# A nanobody against an actinomycete cupin domain: interface notes

Target, a cupin domain-containing protein from Actinomycetes: MPLARGQVKHALPTLGENTATVVVQHIVMPPGGTTGWHYHPGPLLVVVSQGTLTHTLASDLSTETATAGQAFVEAAGLEHGHVGDNLGTEDLIMYAVYFLPAPDSPLAIDMDLPRPGPAGEPDTAPHP
Starting binder, a nanobody (VHH): QVQLVESGGGLVQAGGSLRLSCTASGRTSGIDIMAWFRQAPGKEREFLATVMWRSGITYYMDSVKGRFTISRDKGKNTVYLQMDSLKPEDTAVYYCTALDRREGPKKYWGQGTQVTVSS

This is the structural model for those sequences.
Amino acid sequence: MPLARGQVKHALPTLGENTATVVVQHIVMPPGGTTGWHYHPGPLLVVVSQGTLTHTLASDLSTETATAGQAFVEAAGLEHGHVGDNLGTEDLIMYAVYFLPAPDSPLAIDMDLPRPGPAGEPDTAPHP
Amino acid sequence: QVQLVESGGGLVQAGGSLRLSCTASGRTSGIDIMAWFRQAPGKEREFLATVMWRSGITYYMDSVKGRFTISRDKGKNTVYLQMDSLKPEDTAVYYCTALDRREGPKKYWGQGTQVTVSS
């Protein structure tokens, strides 16, 4: 569930040049949780406040971790598809700032799930 | 510390099927992703499909989606690639990969198995 949503009034430098909408999301992922494979229509900034995020790219399986007090940027697009996992023993708590190209953009697009009918929703795991 | 052995490659006619296997041995308890790549002569190595070991969540590149199926048998430490509707452009050396993300990211590669699809 988003914390906030706002429309971009002035062009954002560097990261958000094509951004129409900014969404801020609070994400809590229990131990063993996974986002599943997904990608984003716009870039996002992720800030980890508790625990460790393990982040793996689909293209070459390169993997990085981010722990409490660290932040990183995820690039947009299918070519930057990835999975985020909590491989630790405590809740992973993150804040994500999404720089979306349109007011109705989804936060994430699942890569491996069949799309449900019009009323369906993505997997329950949040998508940083 | 982890060894991967692929098998099941060979010569097949276009439209045919093959099932590749890859068995992991050694210190396998930390493996949490297994995947298949391929490399045709003169081309860069290409990612094909992956399976998350514990959850079974899969992902496929568009070039093989609907034709290839990745699966695993946790009891045998084995990942499979079922390849159906094979085309001559599928000719390549197929590599198994295992990723251990728990003890620092370590990626292991098998030696590869040749798949040749004749027209």

## The site

The target surface combined strand residues (T54, T56, L61, T63, V83, D85) with loop residues, among them T34, W37, A58, S59, D60, L78, L87, M111 and D112. It was a mixed surface: greasy patches at W37, L61, L78 and M111, threonines between them, and two acids, D85 and D112, that could matter for charge. Residues are numbered sequentially along each chain, so the binder's numbers may differ from standard antibody schemes.

Every structure and every outcome below was computed, from predicted models judged at the binding interface; nothing was measured.

In the starting model, the binder's CDR2 residue Y59 lay against the target's W37, A58, M111 and D112. I33 in CDR1 and L99 in CDR3 both met L61. R101 in CDR3 reached the strands, with a salt bridge to D85. This design was the first incumbent.

## Position 59 and the contacts at L61

The first mutant carried Y59E, in CDR2. It came out behind in the prediction, and the incumbent stayed. Y59 had offered a broad aromatic ring to W37, A58, M111 and D112, whereas the model gave E59 no placement that could be trusted. A likely reason is charge: glutamate is negative, and D112 was one of the residues Y59 had touched.

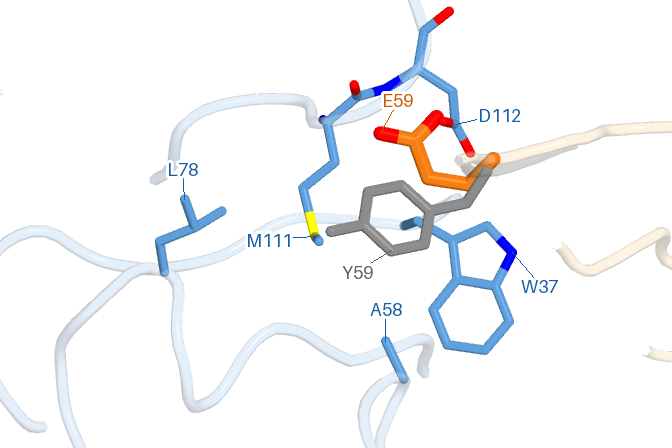
Y59E, with the old side chain in gray, the new one in orange and the target's W37, A58, L78, M111 and D112 in blue. Only one of the repeated predictions is pictured each time, with dashes for its possible hydrogen bonds; the description keeps to bonds found in a majority of the models.

I33W+L99W changed CDR1 and CDR3 together. This mutant also came out behind, so neither mutation was kept. Both original side chains, medium-sized and nonpolar, had rested against the target's L61. Neither tryptophan could be placed reliably. Two much larger side chains may have been too much for the space around one leucine, but the pair was tested only together, so the fault cannot be assigned to either.

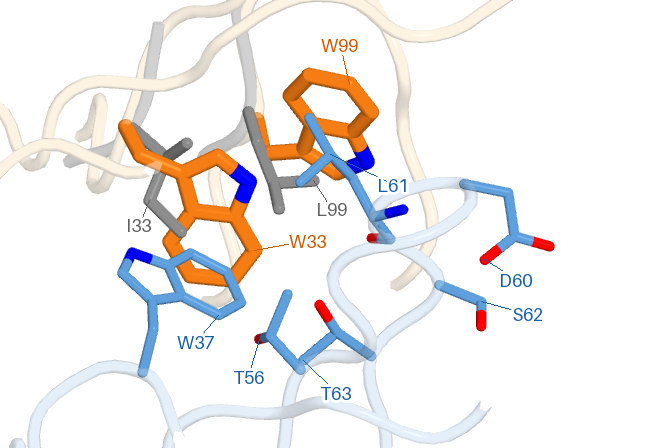
I33W and L99W laid onto the earlier pose, near the target's W37, T56, D60, L61, S62 and T63.

## The CDR3 arginines, P105 and their neighbours

The next mutant combined Y59Q in CDR2 with R101F and R102Y in CDR3. In the prediction it fell behind the incumbent, which was retained. R101 had been the most connected residue of the interface: it lay along T54 and T63, hydrogen-bonded to T56 and formed a salt bridge with D85. R102 had touched L87. None of the three replacements settled into a dependable position. Phenylalanine has no charge to offer D85, which may have contributed, though three simultaneous changes leave the cause open.

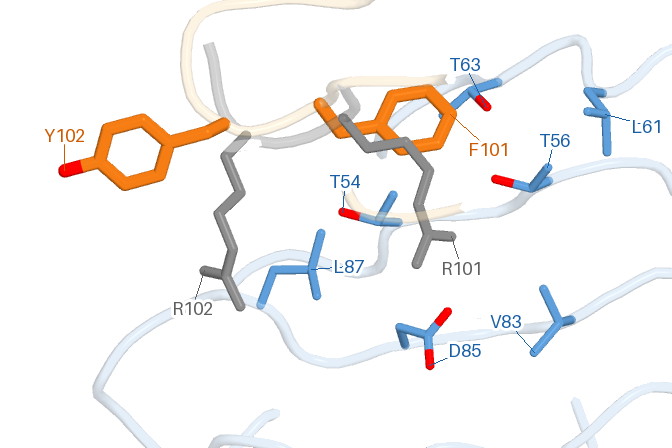
R101F and R102Y laid onto the earlier pose, with the target's T54, T56, L61, T63, V83, D85 and L87.

D32W+R101W paired a CDR1 mutation with another at the arginine. The outcome was again behind the incumbent, and both original residues remained. D32 had only grazed the target's L87, so little contact was at stake there; R101 still held its salt bridge to D85 and its hydrogen bond to T56. The model placed neither tryptophan with confidence. Tryptophan is large and aromatic but uncharged, so loss of the pairing with D85 is a plausible part of the explanation, not an isolated one.

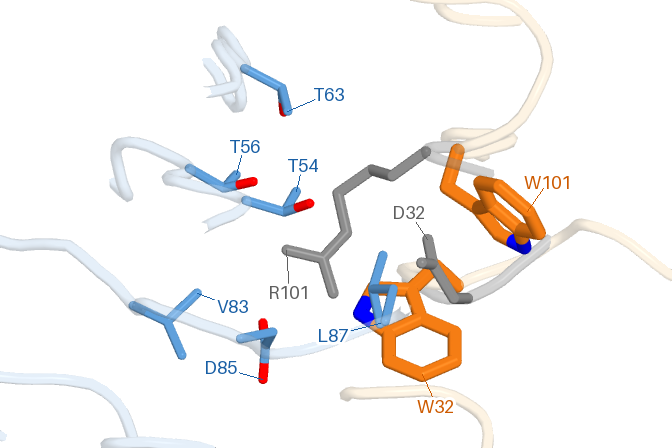
R101W and D32W laid onto the earlier pose, around the target's T54, T56, T63, V83, D85 and L87.

P105T was a single mutation further along CDR3. It came out behind, and P105 was kept. The proline had sat against the target's T63, on a strand; the threonine had no contact that could be read with confidence. Threonine is more polar and lacks proline's rigid ring, which may have made it a poorer neighbour here.

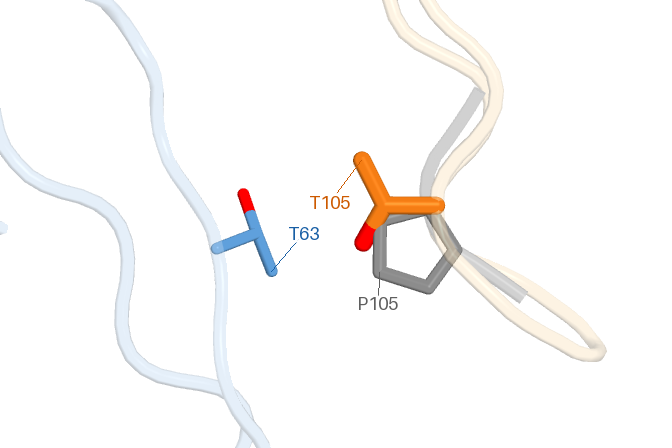
P105T laid onto the earlier pose, beside the target's T63.

Y59F+R101M altered CDR2 and CDR3 at once. The prediction put this mutant behind too, leaving the incumbent unchanged. Y59F removes only a hydroxyl and keeps the ring that faced W37, A58, M111 and D112. R101M is the more drastic swap, replacing a positive charge with a flexible nonpolar chain opposite D85. That difference makes the methionine the likelier problem, but the pair does not prove it, and neither new side chain was placed reliably.

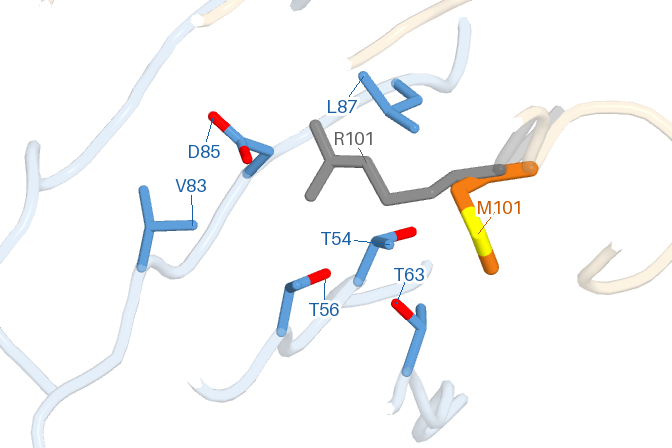
R101M laid onto the earlier pose, with the target's T54, T56, T63, V83, D85 and L87.

T50E+L99V+R101L touched CDR2 once and CDR3 twice. It, too, came out behind, and none of its mutations was carried forward. Before the change, T50 had met W37, L99 had met L61, and R101 had bridged to D85. Afterwards no replacement had a trustworthy position. Leucine at 101 cannot pair with an acid, which may have hurt, while the shares of T50E and L99V remain unknown.

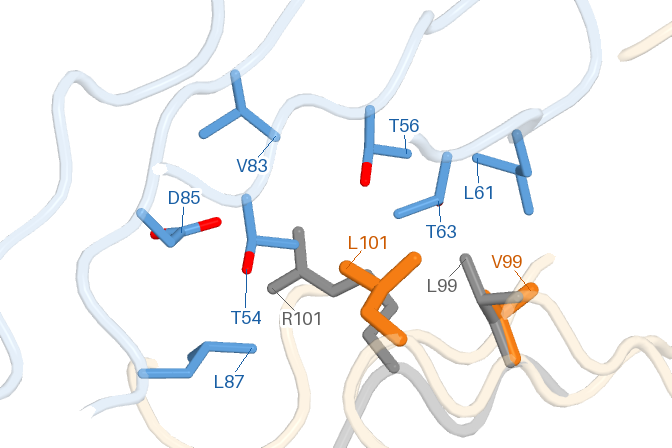
R101L and L99V laid onto the earlier pose, near the target's T54, T56, L61, T63, V83, D85 and L87.

## CDR2 and the start of CDR3

T97D sat at the beginning of CDR3. This mutant came out far ahead in the prediction and became the incumbent, so D97 was carried forward. Residue 97 itself explained little, since it only brushed the target's L61 both before and after. What changed was the whole pose. D32 now hydrogen-bonded to W37 and lay against it, though it also came near D112, an acid like itself. In exchange, F47 lost A58, T50 lost W37 and M52 lost V83. Why one aspartate should go with so large a shift is not evident from the contacts.

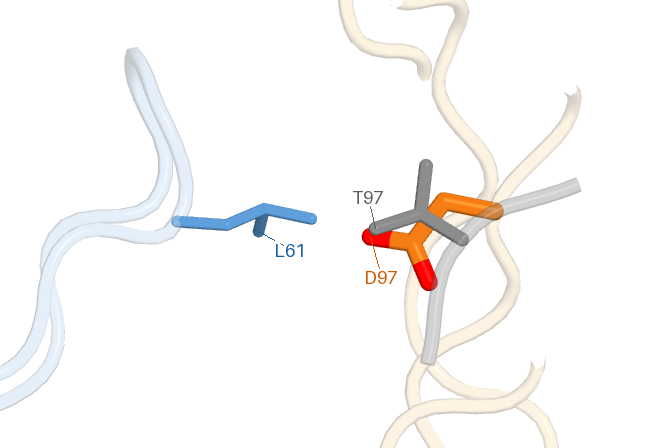
T97D beside the target's L61.

S55A+Y59F was a double mutation within CDR2, built on D97. It came out ahead, and both changes joined the incumbent. S55 had merely skimmed M111 and L113, while A55 rested against D112. In the shifted pose, Y59 had lain against A58, S59, E79 and M111 and hydrogen-bonded to the backbone of L78. F59 gave up that bond but kept the same neighbours and added contact with the L78 side of the site. L99 also regained L61. A nonpolar ring may simply suit this largely greasy pocket, but the two mutations were not separated.

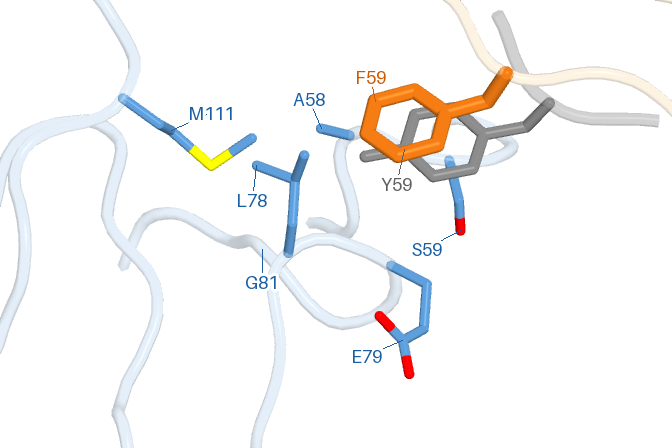
Y59F among the target's A58, S59, L78, E79, G81 and M111.

T50I, again in CDR2, was tried on that design. It came out far behind, and T50 stayed. In the incumbent the threonine had hydrogen-bonded to the backbone of A58 and touched L61. Isoleucine is similar in size but has no polar group in its side chain, so the lost hydrogen bond is a reasonable suspect. The model found no reliable placement for it.

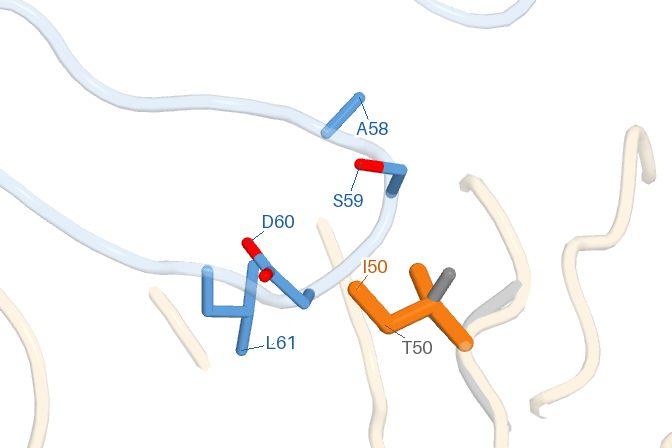
T50I laid onto the earlier pose, with the target's A58, S59, D60 and L61.

D97T restored the starting residue at the head of CDR3 while leaving A55 and F59 in place. This mutant came out far behind, and D97 was retained. As before, the side chain's own contact was slight, a brush against L61, and T97 had no confident position. The contacts do not say why the aspartate mattered so much in this background.

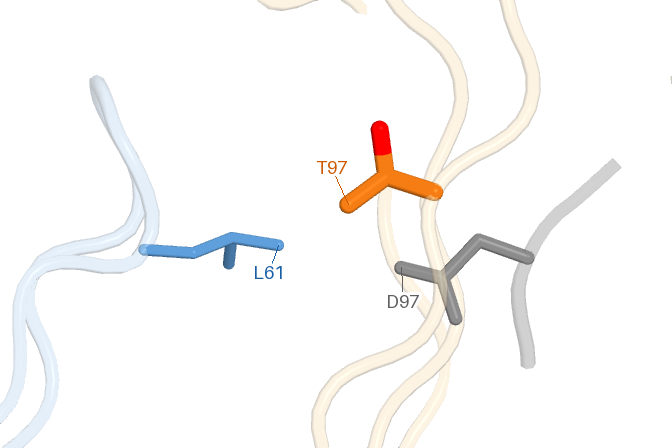
D97T beside the target's L61.

A55W put the largest natural side chain where one of the smallest had been. The result was far behind the incumbent, and A55 remained. Alanine had fitted against D112; tryptophan could not be placed dependably. Its bulk is the simplest explanation, as this spot had suited a small residue.

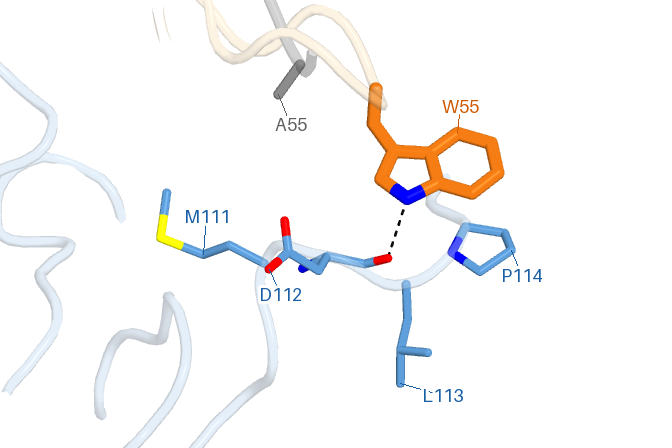
A55W near the target's M111, D112, L113 and P114.

F59A made the opposite kind of change, cutting a large side chain down to a methyl group. It came out far behind as well, and F59 was kept. The phenylalanine had covered A58, S59, L78, E79 and M111, which alanine is too small to do. Lost nonpolar contact is the likely reason, although the mutant's own pose was uncertain.

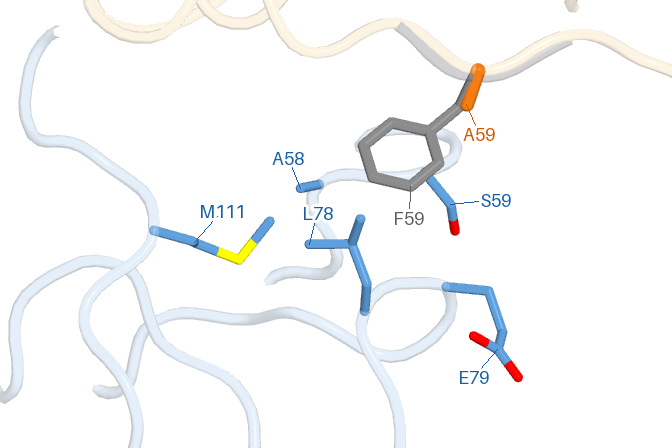
F59A laid onto the earlier pose, among the target's A58, S59, L78, E79 and M111.

## Around W37 and L61

L99F was a single mutation in CDR3. It came out ahead and became part of the incumbent. L99 had lain against W37 and L61; F99 held both and reached T56 as well. Elsewhere, T50 gained a hydrogen bond to the backbone of S59 and R101 touched T34, while D32 lost its hydrogen bond to W37, P105 lost L87 and K107 lost a bond to the backbone of L61. The larger aromatic surface next to W37 and L61 may have outweighed those losses.

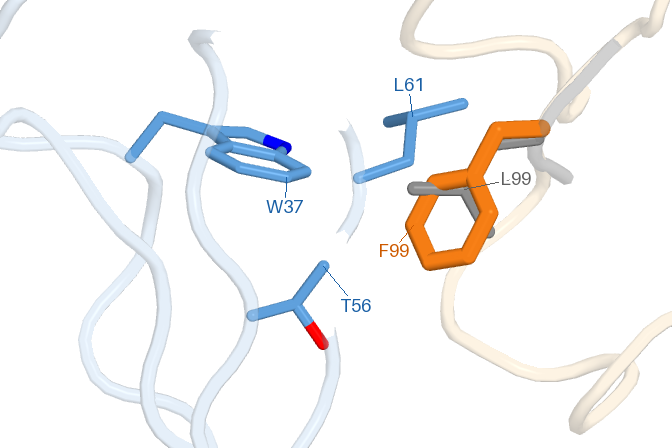
L99F against the target's W37, T56 and L61.

D32E+F59L+D97T changed all three CDRs, building on F99 and A55. The mutant came out ahead, and all three mutations were carried forward, returning position 97 to its starting threonine. E32 hydrogen-bonded to W37, where D32 had only lain against it, and remained close to D112 despite the like charge. L59 kept A58 and S59, trading M111 for L78. T97 still just grazed L61. F37 regained D60, P105 regained T63 and K107 regained L61, while T50 lost L61 and R101 lost its packing against T34. Glutamate's extra length may have helped it reach W37, but no single mutation can claim the gain.

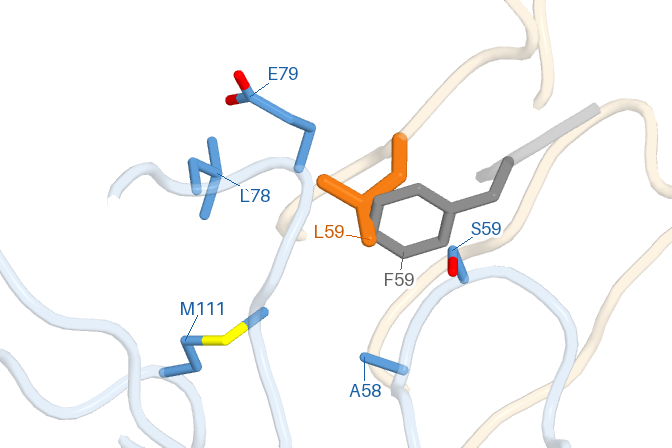
F59L among the target's A58, S59, L78, E79 and M111.

## The finished complex

This last mutant was the overall best, and it came out far ahead of the starting design in the prediction. It differed from the start by D32E, S55A, Y59L and L99F. Its modelled interface was confident: R101 bridged to D85 and hydrogen-bonded to T34, R54 bridged to D112, and I57 lay against L78 and M111.

Final binder: QVQLVESGGGLVQAGGSLRLSCTASGRTSGIEIMAWFRQAPGKEREFLATVMWRAGITLYMDSVKGRFTISRDKGKNTVYLQMDSLKPEDTAVYYCTAFDRREGPKKYWGQGTQVTVSS

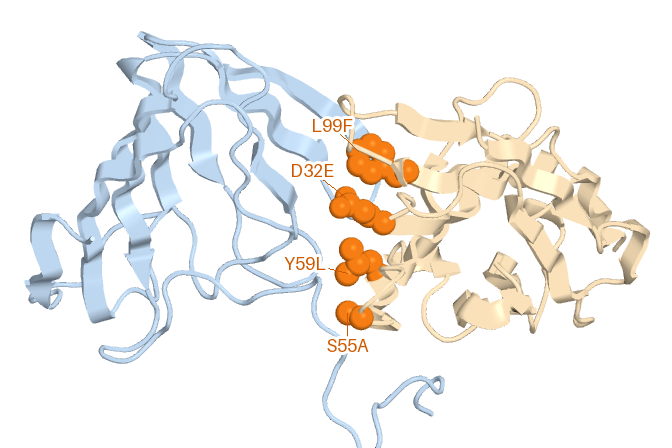
The whole final complex, with the target in pale blue, the binder in pale orange and the side chains that differ from the start as orange spheres.

## What this target wants from a binder

The predictions favor a nonpolar side chain of real size at position 59, facing A58, S59 and L78. Phenylalanine and leucine both appeared in improved designs, though always with other mutations; alanine and glutamate failed as single changes. Position 99 favors phenylalanine against W37, T56 and L61, the clearest gain from a lone mutation in CDR3 contacts. Tryptophan there failed only alongside I33W, so it is doubtful, not excluded.

Position 50 favors threonine, which can hydrogen-bond to the backbone of A58 and S59; isoleucine alone was far worse. Position 55 favors something small beside D112, and tryptophan should be avoided. Position 105 favors proline over threonine near T63.

At 101, the predictions favor keeping arginine opposite D85. Phenylalanine, tryptophan, methionine and leucine all came out behind, but each arrived with other mutations, so the case is consistent, not proven. At 32, an acid that can hydrogen-bond to W37 looks useful, with its closeness to D112 an unresolved cost. Position 97 carries a caution: aspartate was far better in two backgrounds, yet threonine returned in the best design alongside D32E and F59L. A residue with little contact of its own can still depend on its surroundings, and should be retested as they change.